User: The target is a GAF domain-containing protein from Rhizobiaceae.

Target sequence: MFMHDRKPTLDDIARLVSVTTGPLDPAGAYRALDEIVAQRYGHKLFTLFRFIEKDMEIERLHSSNLDAYPLLGRKKKQDTVWGETVLDRGEVLISRNRDDIRNNFTDFATIFDLGIGGMINVPLIWNGSVIGSVNISHDEGRFTAADSGYLKMLAGIVAPVVAATFRPA

Starting nanobody: QVQLVESGGGLVQAGGSLRLSCAASGFTFSLNFMAWFRRAPGKEREFVAAILLKKDRTFYTDSVKGRFTISRDHAKNTVSLQMNSLRPEDTAVYYCATYSKSLQEGYWGQGTRVTVSA

Folding the sequences together gives this model.
Amino acid sequence: MFMHDRKPTLDDIARLVSVTTGPLDPAGAYRALDEIVAQRYGHKLFTLFRFIEKDMEIERLHSSNLDAYPLLGRKKKQDTVWGETVLDRGEVLISRNRDDIRNNFTDFATIFDLGIGGMINVPLIWNGSVIGSVNISHDEGRFTAADSGYLKMLAGIVAPVVAATFRPA
Amino acid sequence: QVQLVESGGGLVQAGGSLRLSCAASGFTFSLNFMAWFRRAPGKEREFVAAILLKKDRTFYTDSVKGRFTISRDHAKNTVSLQMNSLRPEDTAVYYCATYSKSLQEGYWGQGTRVTVSA
């Protein structure tokens, strides 16, 4: 399985810039990112969280599998390798295989039931702060360090849409 | 007529620097970003850097981060790529690019050649 077609194209950038600079449409922006990642990398699960640091809570804002990972509001940030690496340190986390997944996530049984064997988790960063995470799952060995820069860029283009959800009503 | 013109390419030894420029004309209204891509001989065109023009947010591919800087001149609708600590692997034709939402088209310059000798 060769990875050369996984690089972002001009059309990918343009699509994300277009949906993030027009009238606010969070669902459309999240869907565009999901679809671009699916086209370039494939995935078995794509989710997006915001991180509400003042309350130490996370909230899933998008899921490619609502049956397994529904949008159920805010919940407490867990003290996992994922939470520490991505939300606390703002670093990309790669889980190469199921042993890594078992170590890095508390919901590994659900992850395995979806046929997932590998993951990459990318911080959403806005104004120097981590405001969320993009979480992408596929087979064992699917994601490597070479993917992190491109995925960080794509997530970064969407970050202002997530940031806008923090404004008071 | 929409037009992008790159300049500043050349031959440089490893460790050296070059500054590329992209002059844009006919783009007075719809531009949201400008990007640099490159194509090495025998390879696909790949993303290098982008600048989102509303707030000058910049993005880089990992292999150039810390070495290349994308910037723009607001007055001249010009985007530059400062390339420092150049490596033979950076040898490519460099293209600037943008996209018109209203025309649903990508626009590419003709490219400027950068050759980094060992």

The structures and binding outcomes here are all predictions, with no experimental measurements behind them.

In the binder's CDR2, Lys55 (numbered sequentially) has no steady target contact. Would binding be better or worse after K55M?

Reply: Better, by prediction, so this mutant becomes the reference. Met55 only grazes target Thr21, while binder Leu52 gains contact with target Val17. An uncharged side chain may sit more easily beside this largely nonpolar patch.

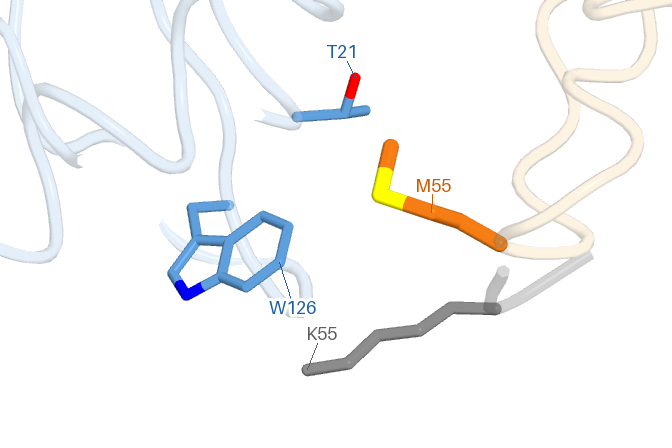
K55M near target Thr21 and Trp126, with the old side chain gray, the new one orange and target residues blue. These views use one predicted model apiece and draw its polar contacts as dashes; a bond that most other predictions lack is treated as absent in the text.

User: Tyr99 in CDR3 lies against target Leu10, Asp11 and Ala14. Estimate whether Y99R improves, impairs or maintains binding.

Reply: It likely impairs it. Arg99 forms a salt bridge with Asp11 and keeps Ala14 but loses Leu10. The charge pair apparently cannot replace the ring's packing.

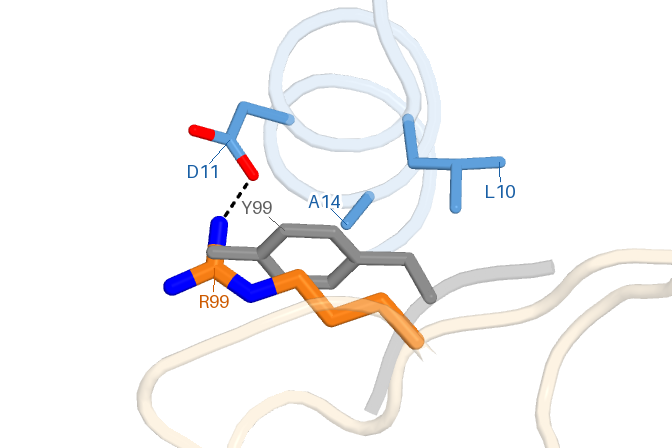
Y99R with target Leu10, Asp11 and Ala14.

User: Give a verdict on Y99N, at that same tyrosine: tighter, looser or the same?

Reply: Looser, as modelled. Asn99 hydrogen-bonds to target Asp11 and touches Ala14, but Leu10 is lost again, suggesting that a polar bond alone is not enough here.

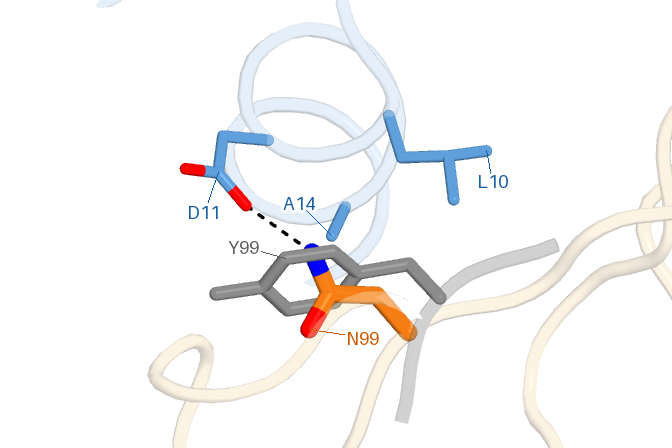
Y99N with target Leu10, Asp11 and Ala14.

User: Arg57 in CDR2 rests on target Trp126 and Pro160 and hydrogen-bonds to the Gly156 backbone. Does R57F improve on the reference?

Reply: No, predicted binding declines sharply. Phe57 keeps both packing partners but cannot donate the hydrogen bond, which probably anchors this loop.

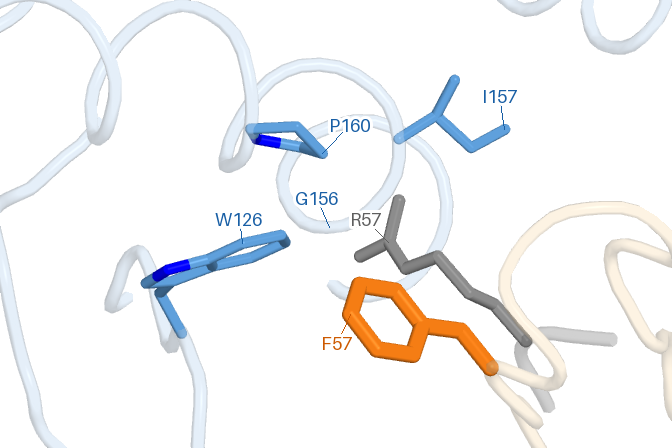
R57F with target Trp126, Gly156 and Pro160.

User: Ala97, at the start of CDR3, touches target Leu10. Would A97Y hurt the binder's grip?

Reply: Yes, it is expected to weaken binding greatly. No reliable binding arrangement emerges, so new contacts are unknown. There may simply be no room for a ring.

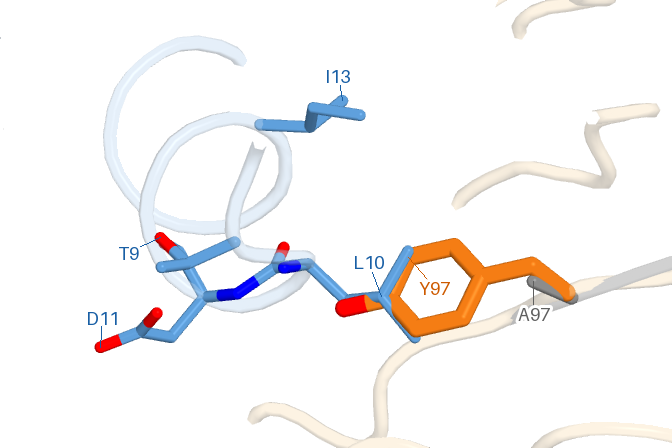
A97Y laid onto the reference pose, near target Leu10, Asp11 and Ile13.

User: Phe33 in CDR1 covers target Leu10, Ile13 and Ala14. Quick check on F33I: gain, loss or wash?

Reply: A predicted gain, carried forward with K55M. Ile33 keeps Ile13 and Ala14, and the binder shifts, bringing its Phe37 onto target Tyr150 and its Leu52 onto Ile13. The smaller hydrophobic residue may permit this reseating, though other contacts are lost and the cause is uncertain.

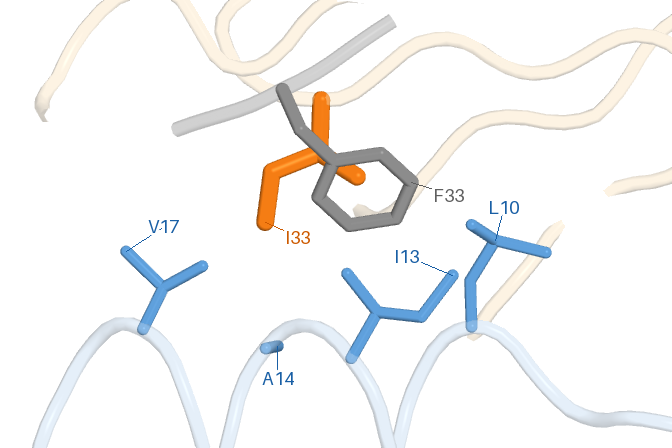
F33I with target Leu10, Ile13, Ala14 and Val17.

User: Neighboring Asn32 now has no steady target contact. Would the binder do better or worse after N32L?

Reply: Much worse, the prediction says. Leu32 reaches target Ala14, but the binder moves, its Ile33 losing Ala14 and its Phe37 losing target Tyr150. The leucine seems to disturb the fit adopted with Ile33.

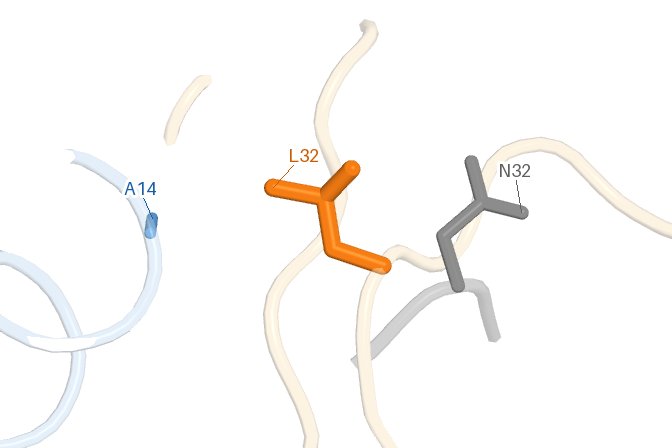
N32L with target Ala14.

User: Lys54 in CDR2 lies along target Val17 and Thr21. Does K54G improve, impair or maintain binding?

Reply: It likely impairs it severely. Gly54 just brushes Thr21, and binder Gly106 loses its backbone hydrogen bond to target Asp11. Glycine removes lysine's long packing surface and may loosen the loop.

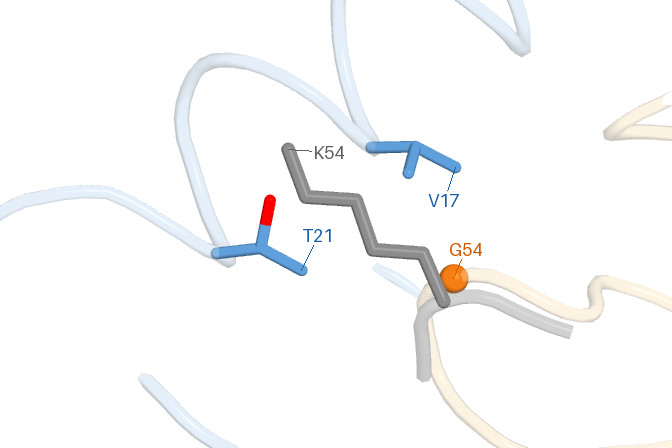
K54G with target Val17 and Thr21.

User: And the verdict on K54W, replacing the same lysine: tighter, looser or the same?

Reply: Far looser, as computed. Trp54 meets target Val17 and Ile157 but leaves Thr21, and the binder shifts, losing contacts at target Ala14 and Tyr150. The bulky ring plausibly fits only at the expense of packing elsewhere.

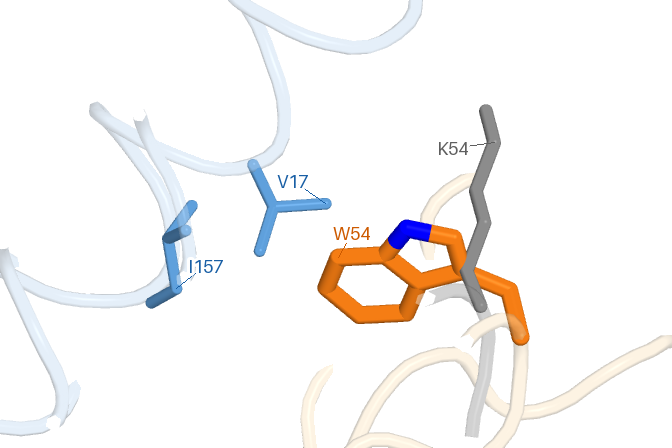
K54W with target Val17 and Ile157, the reference laid onto the new pose.

User: In CDR2, Met55 now touches target Val17 and Ile157, while Asp56 has no steady partner. In CDR3, Gln104 grazes target Asp11 and the Gly106 backbone hydrogen-bonds to it. Does combining M55D, D56G, Q104K and G106S improve binding?

Reply: No, modelled binding falls steeply. Ser106 meets target Leu10, the other three make no lasting contact, and the binder shifts. Losing the methionine's packing may contribute, but this mutant cannot separate the substitutions.

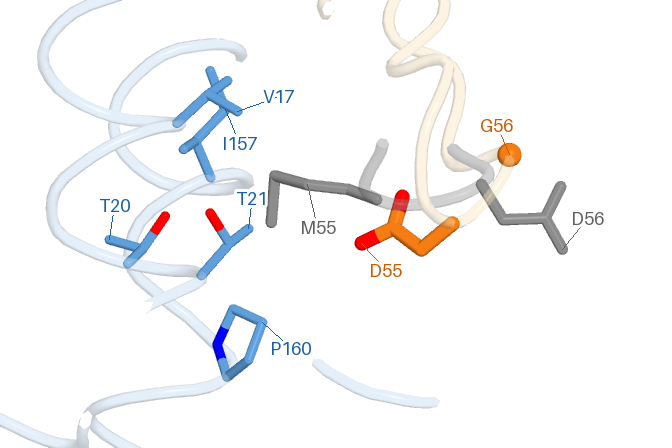
M55D and D56G near target Val17, Thr21 and Ile157.

User: Would M55D alone, replacing that methionine against target Val17 and Ile157, hurt the grip?

Reply: Yes, the predicted grip is much weaker. Asp55 holds neither partner, and binder Ile33 and Phe37 slip off target Ala14 and Tyr150. This reference appears to depend on hydrophobic support from position 55.

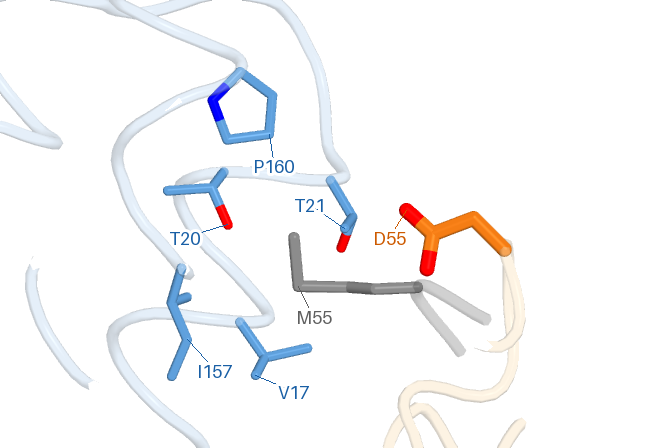
M55D near target Val17, Thr21 and Ile157.

User: Binder Ile33 sits on target Ile13 and Ala14. Is I33V a gain, loss or wash?

Reply: A large computed loss, with no dependable placement on the target. Valine is only one carbon smaller, but may be too short to pack against this helix.

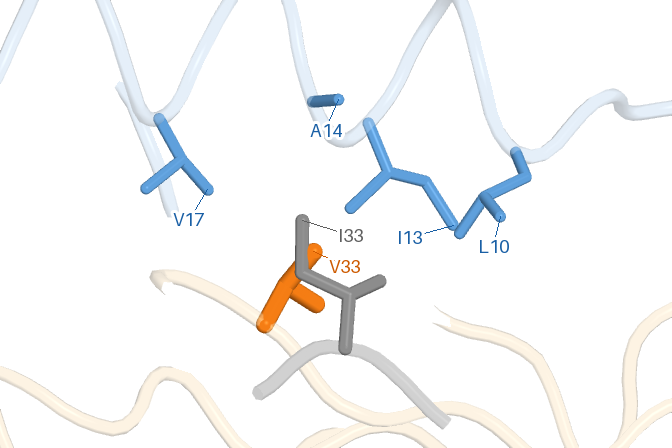
I33V with target Leu10, Ile13, Ala14 and Val17.

User: Back at binder Met55, on target Val17 and Ile157, would binding be better or worse after M55S?

Reply: Far worse, by prediction. The complex is too uncertain to read contacts from, but a small polar serine presumably removes the same support that aspartate does.

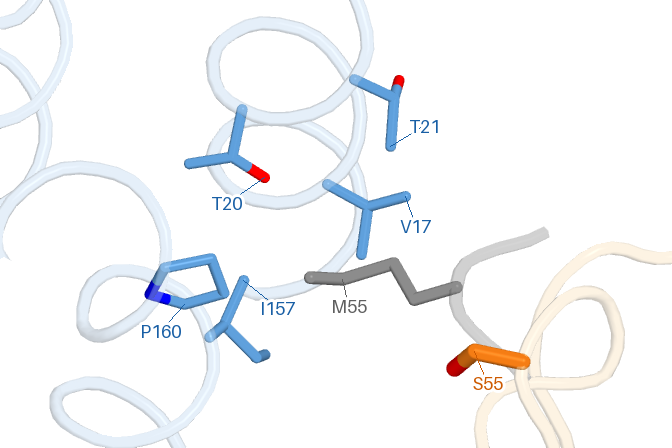
M55S near target Val17, Thr21 and Ile157.

User: Binder Asn32 has no steady partner, Ile33 touches target Ile13 and Ala14, Met55 touches target Val17 and Ile157, and CDR3's Thr98 grazes target Leu10. Estimate the joint effect of N32L, I33F, M55D and T98I.

Reply: They likely improve binding, and this becomes the reference. Leu32 covers target Ala14 and Val17, while Phe33 spans target Leu10, Ile13 and Ala14. Asp55 has no steady contact, and Ile98 still only grazes Leu10. Binder Lys54 gains a hydrogen bond to the target's Thr21 backbone, and binder Arg57 regains target Pro160.

N32L and M55D each fare badly alongside Ile33, so context matters. Leu32 and Phe33 may form a continuous hydrophobic surface that makes Met55 dispensable, but no single substitution can take the credit.

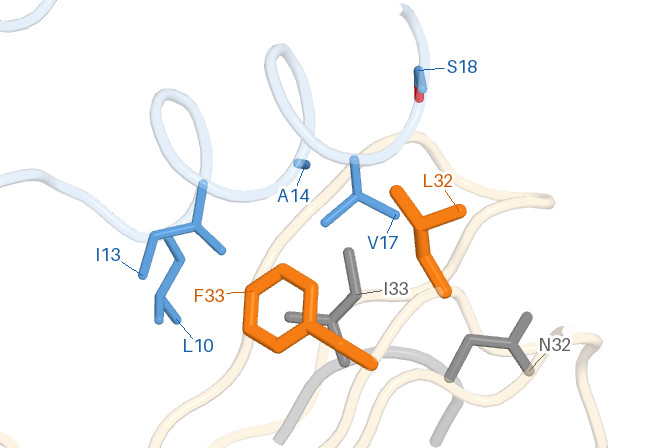
I33F and N32L with target Leu10, Ile13, Ala14 and Val17.

User: Binder Leu32 touches target Ala14 and Val17; Arg57 holds target Trp126, Gly156 and Pro160; CDR2's Phe59 covers target Met153, Gly156 and Ile157; and Gly106 skims target Leu10 and Asp11. Do L32K, R57S, F59M and G106D together improve on the reference?

Reply: No, expected binding declines greatly. Lys32 and Ser57 find no steady partners, and the binder lands elsewhere, with Met59 on target Arg102 and Phe108, and Asp106 at target Lys76, Gln78 and Thr106. Too much of the original interface is probably removed at once.

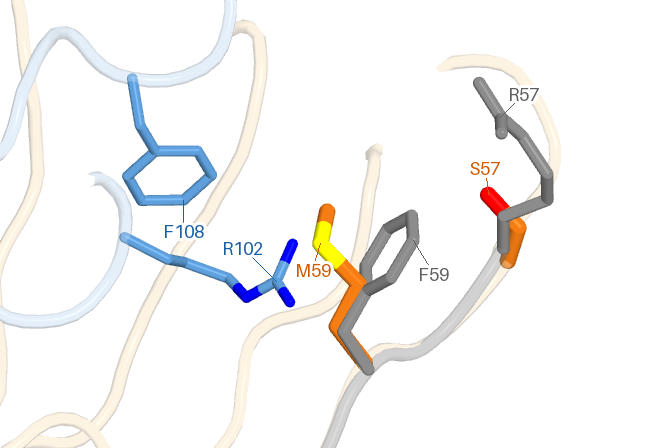
F59M and R57S with target Arg102 and Phe108, the reference laid onto the new pose.

User: Binder Tyr99 touches target Leu10 and Ala14 and now hydrogen-bonds to Asp11. Leu32 lies on target Ala14 and Val17, Ile98 grazes Leu10, and CDR1's Met34 has no steady contact. Would L32P, M34V, I98T and Y99F hurt the grip?

Reply: Yes, heavily, according to the prediction. Pro32 scarcely reaches Val17, and Phe99 retains only Ala14, lacking the hydroxyl to bond with Asp11. Contacts at 34 and 98 are unchanged. Thinner coverage of the helix is a plausible cause, though changes within the binder could also matter.

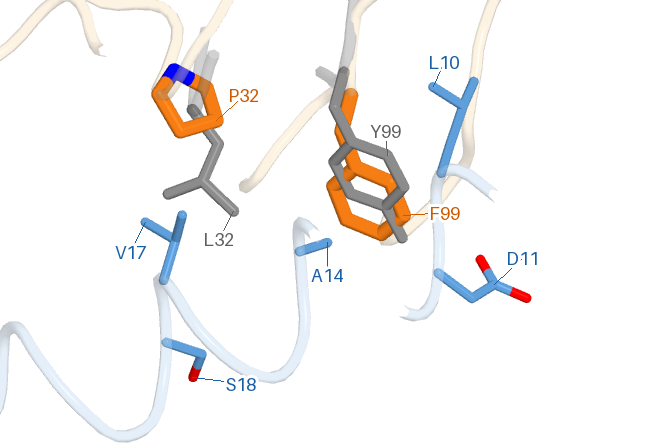
Y99F and L32P with target Leu10, Asp11, Ala14 and Val17.

User: Binder Phe33 and Tyr99 together cover target Leu10, Asp11, Ile13 and Ala14, while CDR3's Gly106 and Tyr107 brush Leu10. Are F33L, Y99V, G106P and Y107A a gain, loss or wash?

Reply: A large predicted loss. Leu33 keeps only Ile13, Val99 loses Asp11, and Ala107 makes no steady contact. Pro106 settles against Leu10 and Asp11, but apparently cannot offset the missing rings. Individual effects remain unresolved.

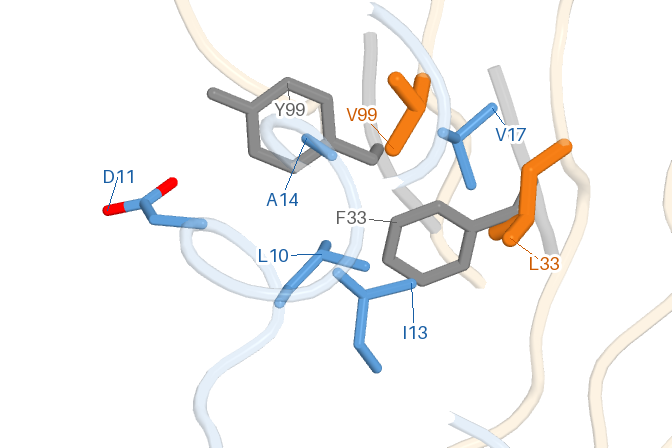
Y99V and F33L with target Leu10, Asp11, Ile13 and Ala14.

User: Binder Phe33 covers target Leu10, Ile13 and Ala14. In CDR2, Leu52 skims target Val17 and Ile157, while Lys54 and Arg57 bond to the target backbone at Thr21 and Gly156. Would binding be better or worse after F33Y, L52H, K54Q and R57W?

Reply: Much worse, as modelled, and no trustworthy complex is available to explain it. Adding polar groups near hydrophobic surfaces and removing the arginine could both contribute.

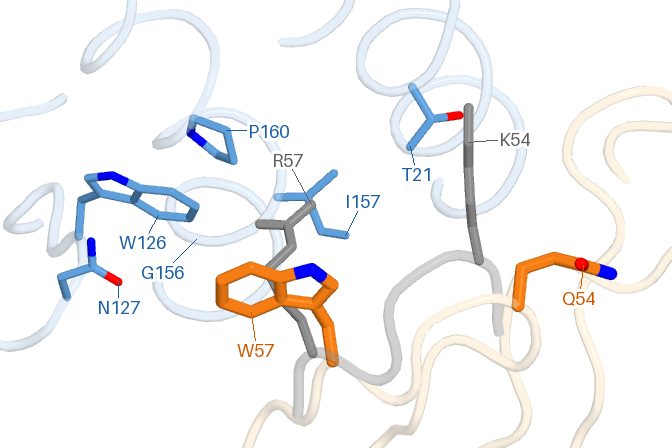
R57W and K54Q laid onto the reference pose, near target Thr21, Trp126, Gly156 and Pro160.

User: Which design ranks best overall?

Reply: The one differing from the start by N32L, K55D and T98I, with Phe33 restored. It is predicted to bind far better than the start, through a confidently modelled interface.

Final sequence: QVQLVESGGGLVQAGGSLRLSCAASGFTFSLLFMAWFRRAPGKEREFVAAILLKDDRTFYTDSVKGRFTISRDHAKNTVSLQMNSLRPEDTAVYYCAIYSKSLQEGYWGQGTRVTVSA

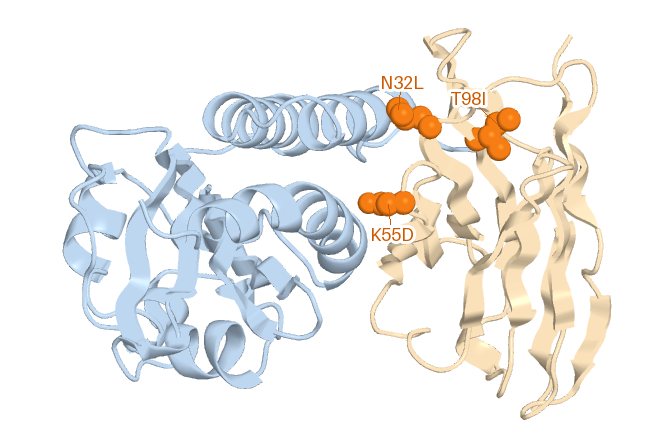
The final complex, with the target pale blue, the binder pale orange and side chains that differ from the start as orange spheres.

User: What does this target want from a binder?

Reply: The predictions favor hydrophobic coverage of the target helix bearing Leu10, Ile13, Ala14 and Val17. The binder supplies it with Leu32 alongside Phe33, a small Ala97, and Tyr99, which both packs and hydrogen-bonds to target Asp11. At binder positions 54 and 57, they favor lysine and arginine, long side chains that pack while bonding to the target backbone.

Binder Phe37, Phe47 and Phe59 cover the target helix from Gly149 to Ile157, and binder Glu44, Arg45 and Asp62 pair with target Lys7, Asp5 and Lys152, respectively. None of these is varied alone, so their importance is inferred from the structure.

The predictions disfavor bulk at 97, trading the ring at 99 for a polar contact, glycine or tryptophan at 54, and an aromatic in place of Arg57. Positions 32, 33 and 55 are best judged together: with Ile33, Asn32 and Met55 are preferred, whereas the best design accommodates Leu32 and Asp55 in the company of Phe33 and Ile98.